# Nanobody variants against a MoaD/ThiS family protein

The target was a MoaD/ThiS family protein from Actinomycetota.

Target sequence: MKVVLRHPTREVEVDGLSTVSSVLKRLDILPDTVLVIRNGELLMSSEHLEPDDVIELRPVISGG

Starting nanobody, numbered sequentially along the chain: EVQLVESGGGLVKPGGSLRLSCAASGFSFNVIAEAWFRQAPGKEREFVSKIGRFGNIYYADSVKGRFTISRDNAKNSLYLQMNSLRAEDTAVYYCARFDALFNQGKEIWGQGTLVTVSS

The predicted pose of the binder on its target:
């Protein structure tokens, strides 16, 4: 599956994982620091992923 | 500027029902989800339910079959119908809106409404 990270924009491939939380753990990303987006929809950490999914990680800017 | 204001909380007996409302004011560029979270005393804030941009709905396992999320776009409002309430549902309930903004994400939170489920 393709993961598009922002700030800076880059792409990484992550295979063999089926949940948002497992992908974030593999990438060493704290869940509270990003929004995970698939096709314009926010995904929660427990949601399932398909091998051909493309997800986008956007850093949270609200700071609050 | 977007503001979210929750209402509808209160004291209810176990097995009872409440309907929470979340009124949004202001303009948002690219809303990707609207959601309810809750925080019980001494616990971390936990996810309750979300409705996505295309109407897809997701519930936490602990509330499935008892809670129903809905949205009225004409009133710019989000709702949570809570049925079969239990003592463990006691918490401050927050509505949240998640915007996609210039390759970043923005979280907008209300101030919360207290729900107490007690005899």

All structures and binding outcomes here were computed, and none has been checked by experiment.

## I32V, F54I, Y58P and F98L

I'd call this mutant a predicted loser for binding, compared with the start. In the starting binder, I32 and F98 lay against a hydrophobic patch formed by the target's L35, I37 and L42. F54 contacted target E41, while Y58 rested on target M44 and E47 and hydrogen-bonded to S46. The mutant could not be placed reliably on the target. Smaller side chains may have left the patch underfilled, and proline may have distorted CDR2.

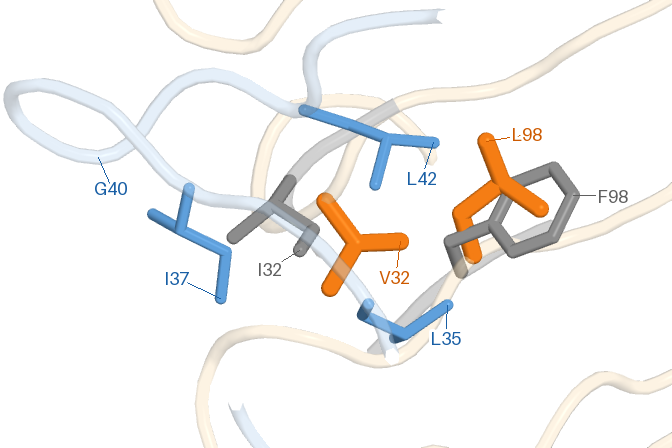
I32V and F98L laid onto the earlier pose near target L35, I37 and L42, with old side chains gray, new ones orange and target residues blue. In every panel, a dashed line is a polar contact in that particular model; the text goes by what most predictions agree on, which may be fewer bonds.

## Y58L and N103D

This pair was predicted to destabilize the complex, so the start remained the running best. Leucine lacks the hydroxyl that binder Y58 could offer target S46, and aspartate added a charge where binder N103 had touched target R6. No trustworthy pose emerged to show which change mattered.

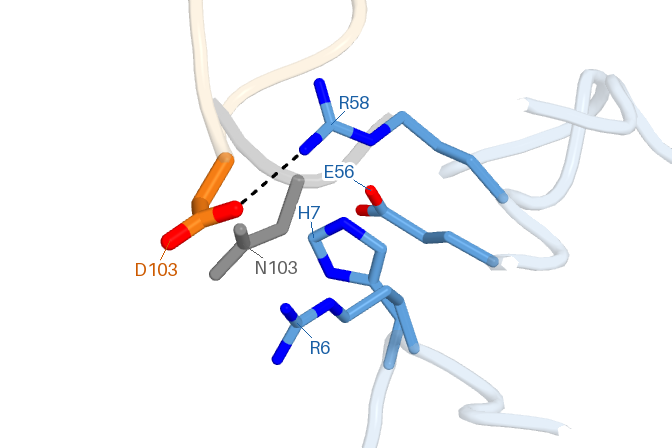
N103D near target R6, H7, E56 and R58.

## F98W

Under F98W, predicted affinity went down. Binder F98 had sat against the target's L35 and L42, and this mutation alone left the binding mode uncertain. Tryptophan is also aromatic and largely hydrophobic, so its larger ring system was probably a poor match for the shape of the site.

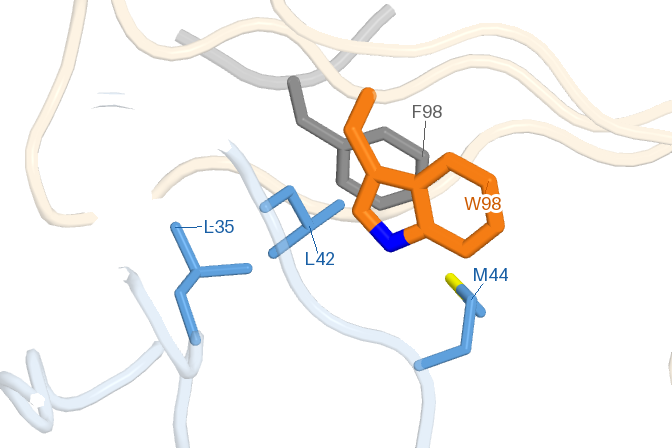
F98W beside target L35, L42 and M44.

## L101R, N103D, Q104R and E107I

From what the model said, these CDR3 mutations likely enhanced binding by a wide margin. Binder N103 had leaned on target R6, whereas D103 lay against target H7 and hydrogen-bonded to it. R104 kept the glutamine's contacts with target H7 and I61 and added its own hydrogen bond to H7. I107 touched target V60, as the glutamate had, and also reached L35. Binder position 101 only grazed target R58 before and after, and binder R53 lost its packing against target G40.

Polar partners for the histidine and a nonpolar side chain beside valine and leucine plausibly explained the gain, though no mutation could be credited separately. All four were carried forward in the new running best.

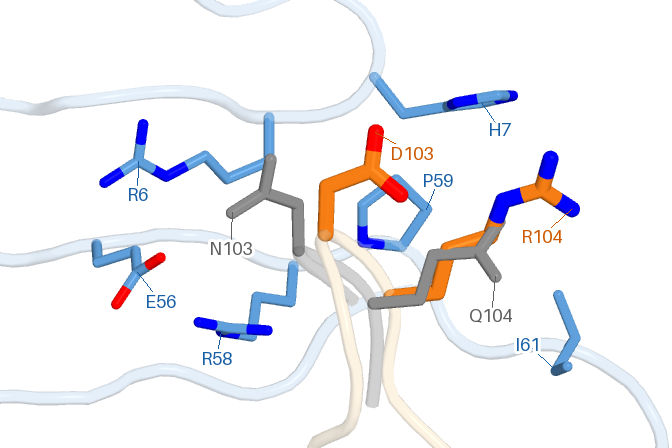
Q104R and N103D near target R6, H7, P59 and I61.

## R53S, F98A, R104Y and K106A

When these mutations were introduced, the modelled complex was far weaker. Binder R53 and K106 had only brushed the target, but F98 had covered target L35 and L42, and R104 had engaged target H7 and I61. Losing the latter two side chains seemed the likelier cause, although there was no dependable pose to confirm it.

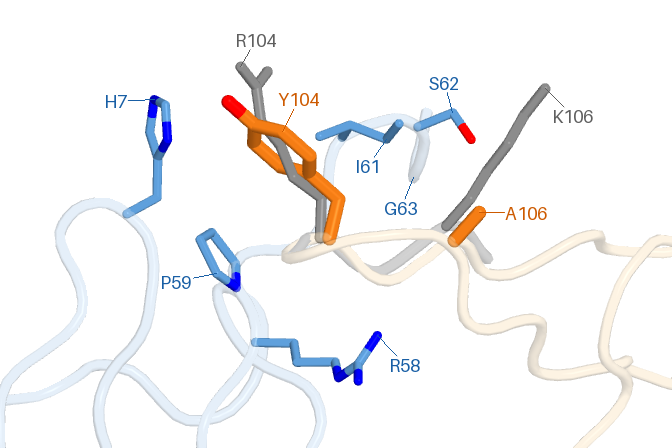
R104Y and K106A near target H7, P59, I61 and G63.

## A100L, D103G, R104K and G105V

I'd call this set a loser for predicted binding. Binder A100 had packed against target R58, which L100 hardly reached here. G103 gave up the aspartate's contacts with target H7 for a backbone hydrogen bond to R58. K104 touched target H7, P59 and I61 but lacked the arginine's hydrogen bond. V105 kept the glycine's backbone pairing with target P59 and I61 and added contact with L35.

Elsewhere, binder I32 came off target L42, and binder N56 and F102 lost hydrogen bonds to target E41 and R58, respectively. The lost bonds may have outweighed the new packing, but the blame could not be divided among the mutations.

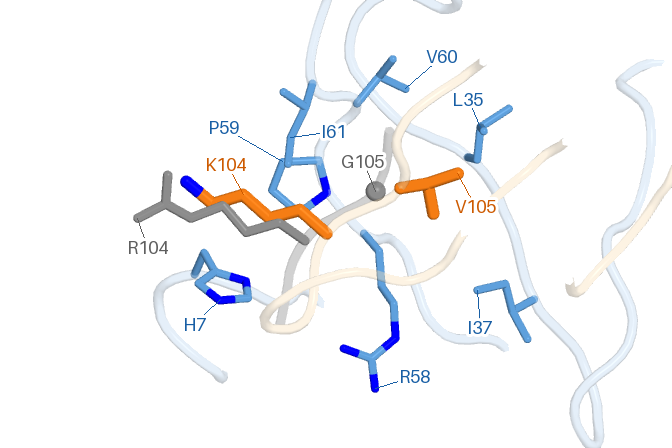
G105V and R104K with target H7, L35, P59 and I61.

## Y58L, D103H, G105W and I107H

The computed outcome was a strongly destabilized complex, with no reliable pose. The mutations altered the binder's partners for target S46, H7 and V60 all at once. They also put tryptophan where binder G105 had paired, backbone to backbone, with target P59 and I61. So close an approach may have left no room for an indole ring.

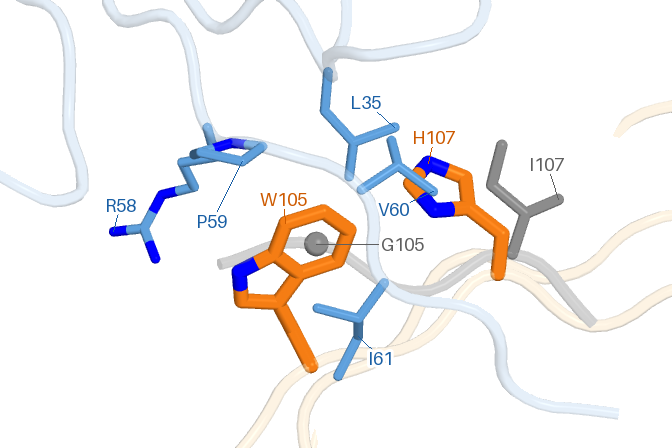
G105W and I107H laid onto the earlier pose near target L35, P59, V60 and I61.

## F54K and G105L

Under this pair, expected affinity fell sharply. Binder F54 had rested on target G40 and E41, and G105 had run alongside the target backbone. Lysine might in principle have paired with E41, but the mutant had no credible bound structure. Either the missing ring or crowding at position 105 could have been responsible.

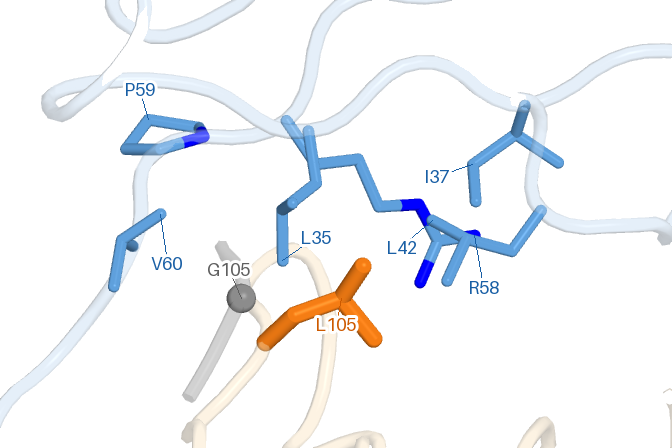
G105L among target L35, I37, P59 and V60.

## A100L

According to the model, A100L alone likely enhanced binding greatly. Like the alanine, binder L100 packed against target R58, and its longer side chain presumably covered more of the arginine's aliphatic stem. The rest of the loop also gained: binder R101 now met target I61, and R104 reached target P59.

This mutant became the running best. The same mutation had earlier been part of a losing set, where its companions evidently masked its value.

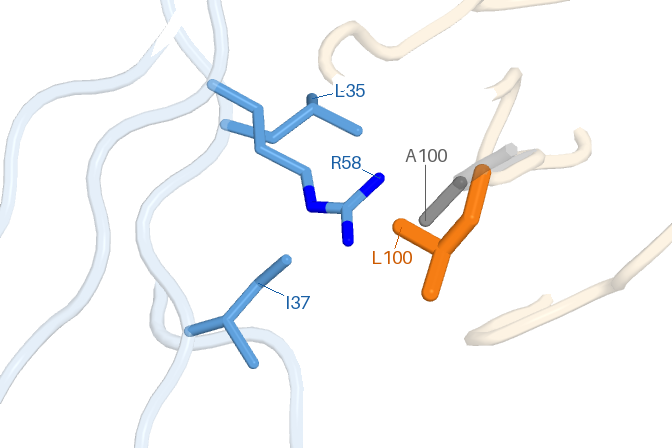
A100L beside target L35, I37 and R58.

## Y58L

When Y58L was introduced alone, the predicted complex was about as tight as before. Binder L58 kept the tyrosine's packing against target M44 and E47 but lost the hydrogen bond to S46, which suggested that this bond contributed little. The running best kept its tyrosine.

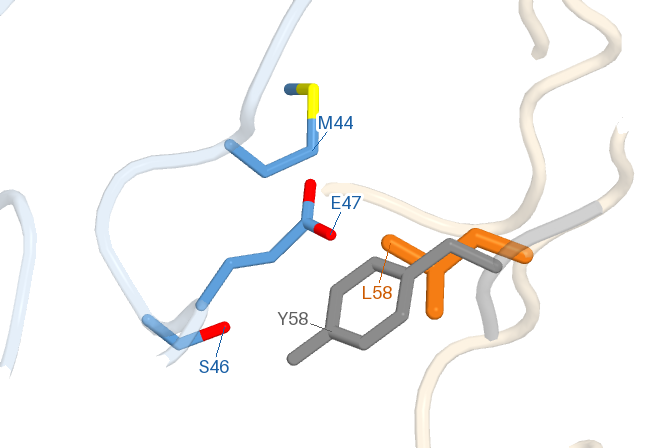
Y58L with target M44, S46 and E47.

## Y58H and R104G

I'd call this pair a heavy loser for predicted binding. Binder H58 reproduced the tyrosine's contacts, including the bond to target S46. G104 kept a backbone hydrogen bond to target R58 but lost the arginine's packing across H7, P59 and I61. Binder N56 also let go of target E41, and R101 of target I61, although L100 gained contact with target I37. The pattern pointed toward R104G as the costlier mutation, without isolating it.

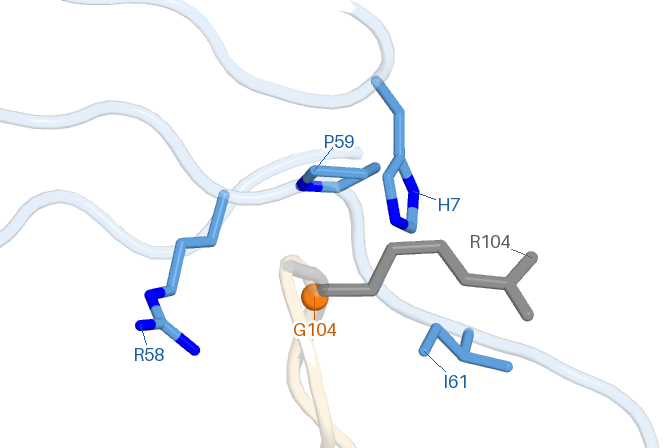
R104G with target H7, R58, P59 and I61.

## Y58H, F98R, L100I and R101Y

The predicted outcome was a much less stable complex, whose geometry could not be trusted. F98R put a charge where the binder had faced the target's L35 and L42, probably a poor setting for arginine. L100I and R101Y also reshaped the side chains that had met target R58 and I61, so several changes may have contributed.

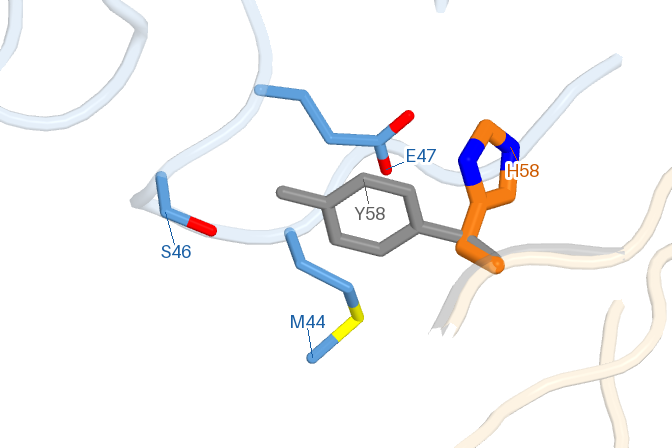
Y58H laid onto the earlier pose beside target M44, S46 and E47.

## R104V and G105Y

Under these mutations, computed affinity dropped steeply, and no convincing pose remained. Valine was probably too short to span target H7, P59 and I61 as binder R104 had. Tyrosine at 105, like tryptophan and leucine before it, may have obstructed the backbone pairing with the target.

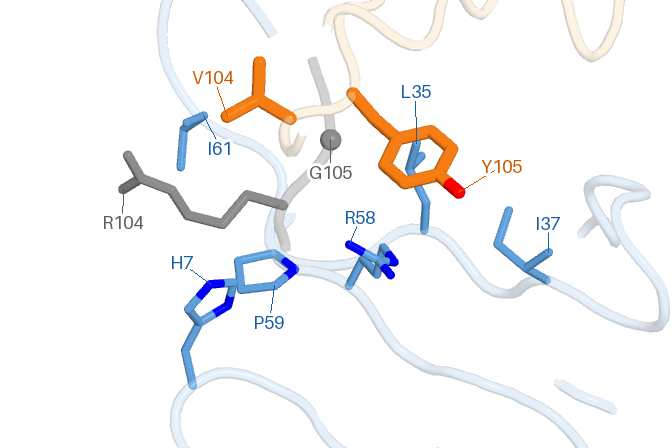
G105Y and R104V near target H7, L35, P59 and I61.

## D103G

From what the model said, D103G likely diminished binding. Binder G103 made backbone hydrogen bonds to target H7 and R58, but the aspartate's packing against H7 was gone. Binder L100 shifted from target R58 to I37, R101 left target I61, and F102 lost its backbone bond to target R58. The aspartate therefore seemed to help hold the surrounding loop in place.

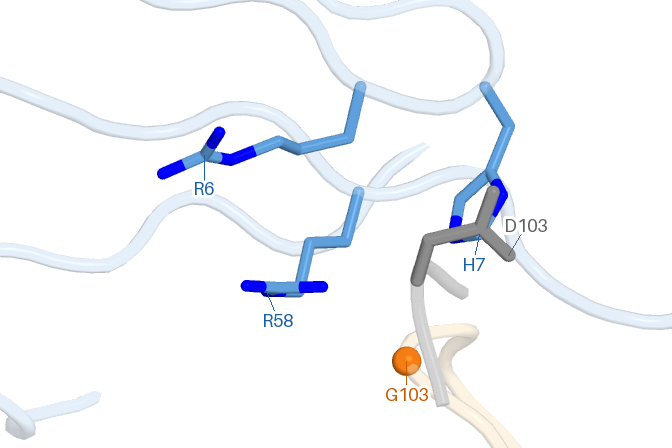
D103G near target R6, H7 and R58.

## F98L and R101K

With this pair introduced, the modelled complex was much weaker. Binder L98 still touched target L35 and L42. K101 lost the arginine's contact with target I61 and only skimmed R58, while binder R104 gained a hydrogen bond to target H7. These modest changes did not explain so large a drop, though leucine may have filled the patch less well than phenylalanine.

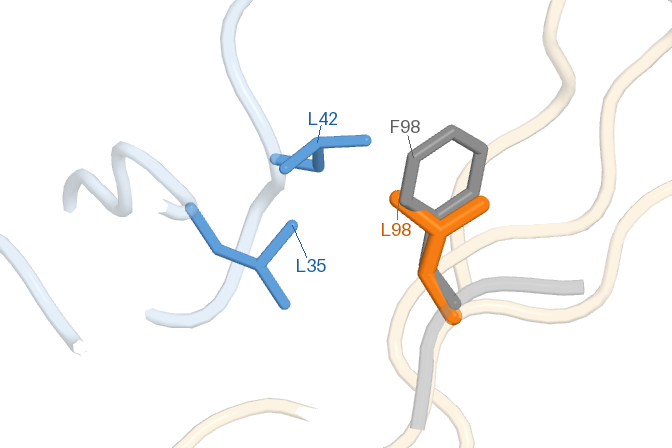
F98L against target L35 and L42.

## N56R and F102G

I'd call this mutant a predicted winner for binding. Binder N56 had touched and hydrogen-bonded to target E41. R56 instead formed a salt bridge with target E47, while coming close to the like-charged target R38. G102 kept the backbone hydrogen bond to target R58, which needed no phenyl ring. The salt bridge may have outweighed the repulsion, or glycine may have eased the loop's conformation. Both mutations entered the running best.

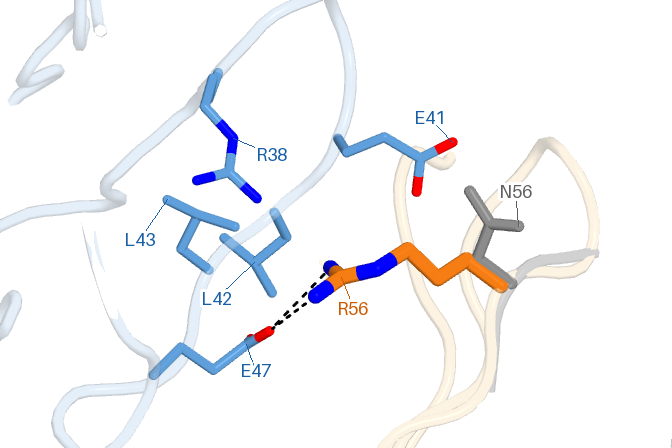
N56R near target R38, E41 and E47.

## I32F, F54S, F98Q and D103I

This set was predicted to destabilize the complex severely, and it yielded no dependable pose. At the target's L35, I37 and L42 patch, binder I32 became bulkier and F98 became polar. The binder also lost the ring that had covered target G40 and E41 and the aspartate that had bonded to target H7. Any of these could have hurt, and none was kept.

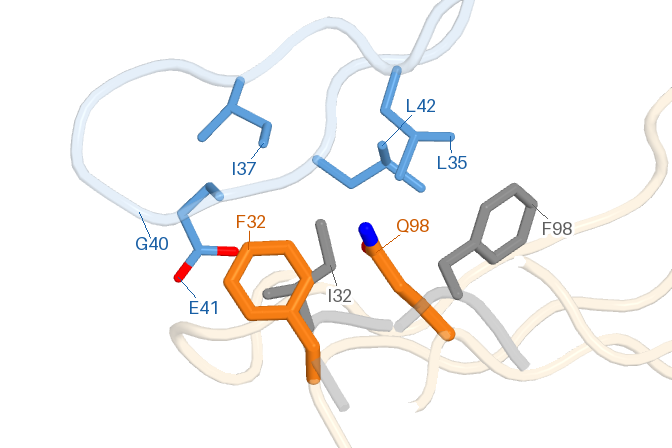
I32F and F98Q laid onto the earlier pose near target L35, I37 and L42.

## The overall best design

The best design carried N56R, A100L, L101R, F102G, N103D, Q104R and E107I. Its interface was modelled with confidence, and its predicted binding was far better than the start's.

Final sequence: EVQLVESGGGLVKPGGSLRLSCAASGFSFNVIAEAWFRQAPGKEREFVSKIGRFGRIYYADSVKGRFTISRDNAKNSLYLQMNSLRAEDTAVYYCARFDLRGDRGKIIWGQGTLVTVSS

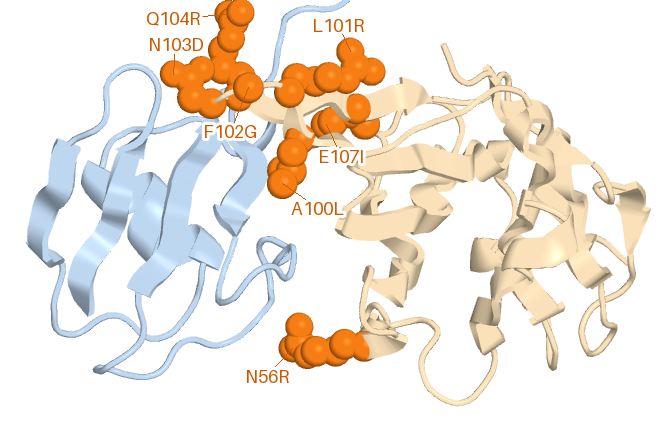
The whole final complex, with the target pale blue, the binder pale orange and side chains that differ from the start as orange spheres.

## What the predictions favored

The predictions favored well-fitted nonpolar side chains over the target's L35, I37, L42 and V60, supplied by binder I32, A33, F98 and I107. Every mutant that replaced F98 fared worse, although only tryptophan was tested alone.

Along the target's R58 to I61 stretch, the favored CDR3 made backbone hydrogen bonds through positions 102, 104 and 105. It placed leucine at 100 against target R58, aspartate at 103 against H7, and long arginines at 101 and 104 against I61. Single mutations supported L100 and D103, whereas the case for the arginines rested on combinations. Position 102 needed no side chain in the final design.

Around the target's M44 and E47, the best design combined positive charges at binder K50 and R56 with packing from F47 and position 58, where leucine served about as well as tyrosine. Binder F54 covered target G40 and E41.

The predictions argued against replacing F98, shortening R104, stripping the side chain from D103 or adding bulk at G105, though the changes at 104 and 105 were only ever seen alongside other mutations.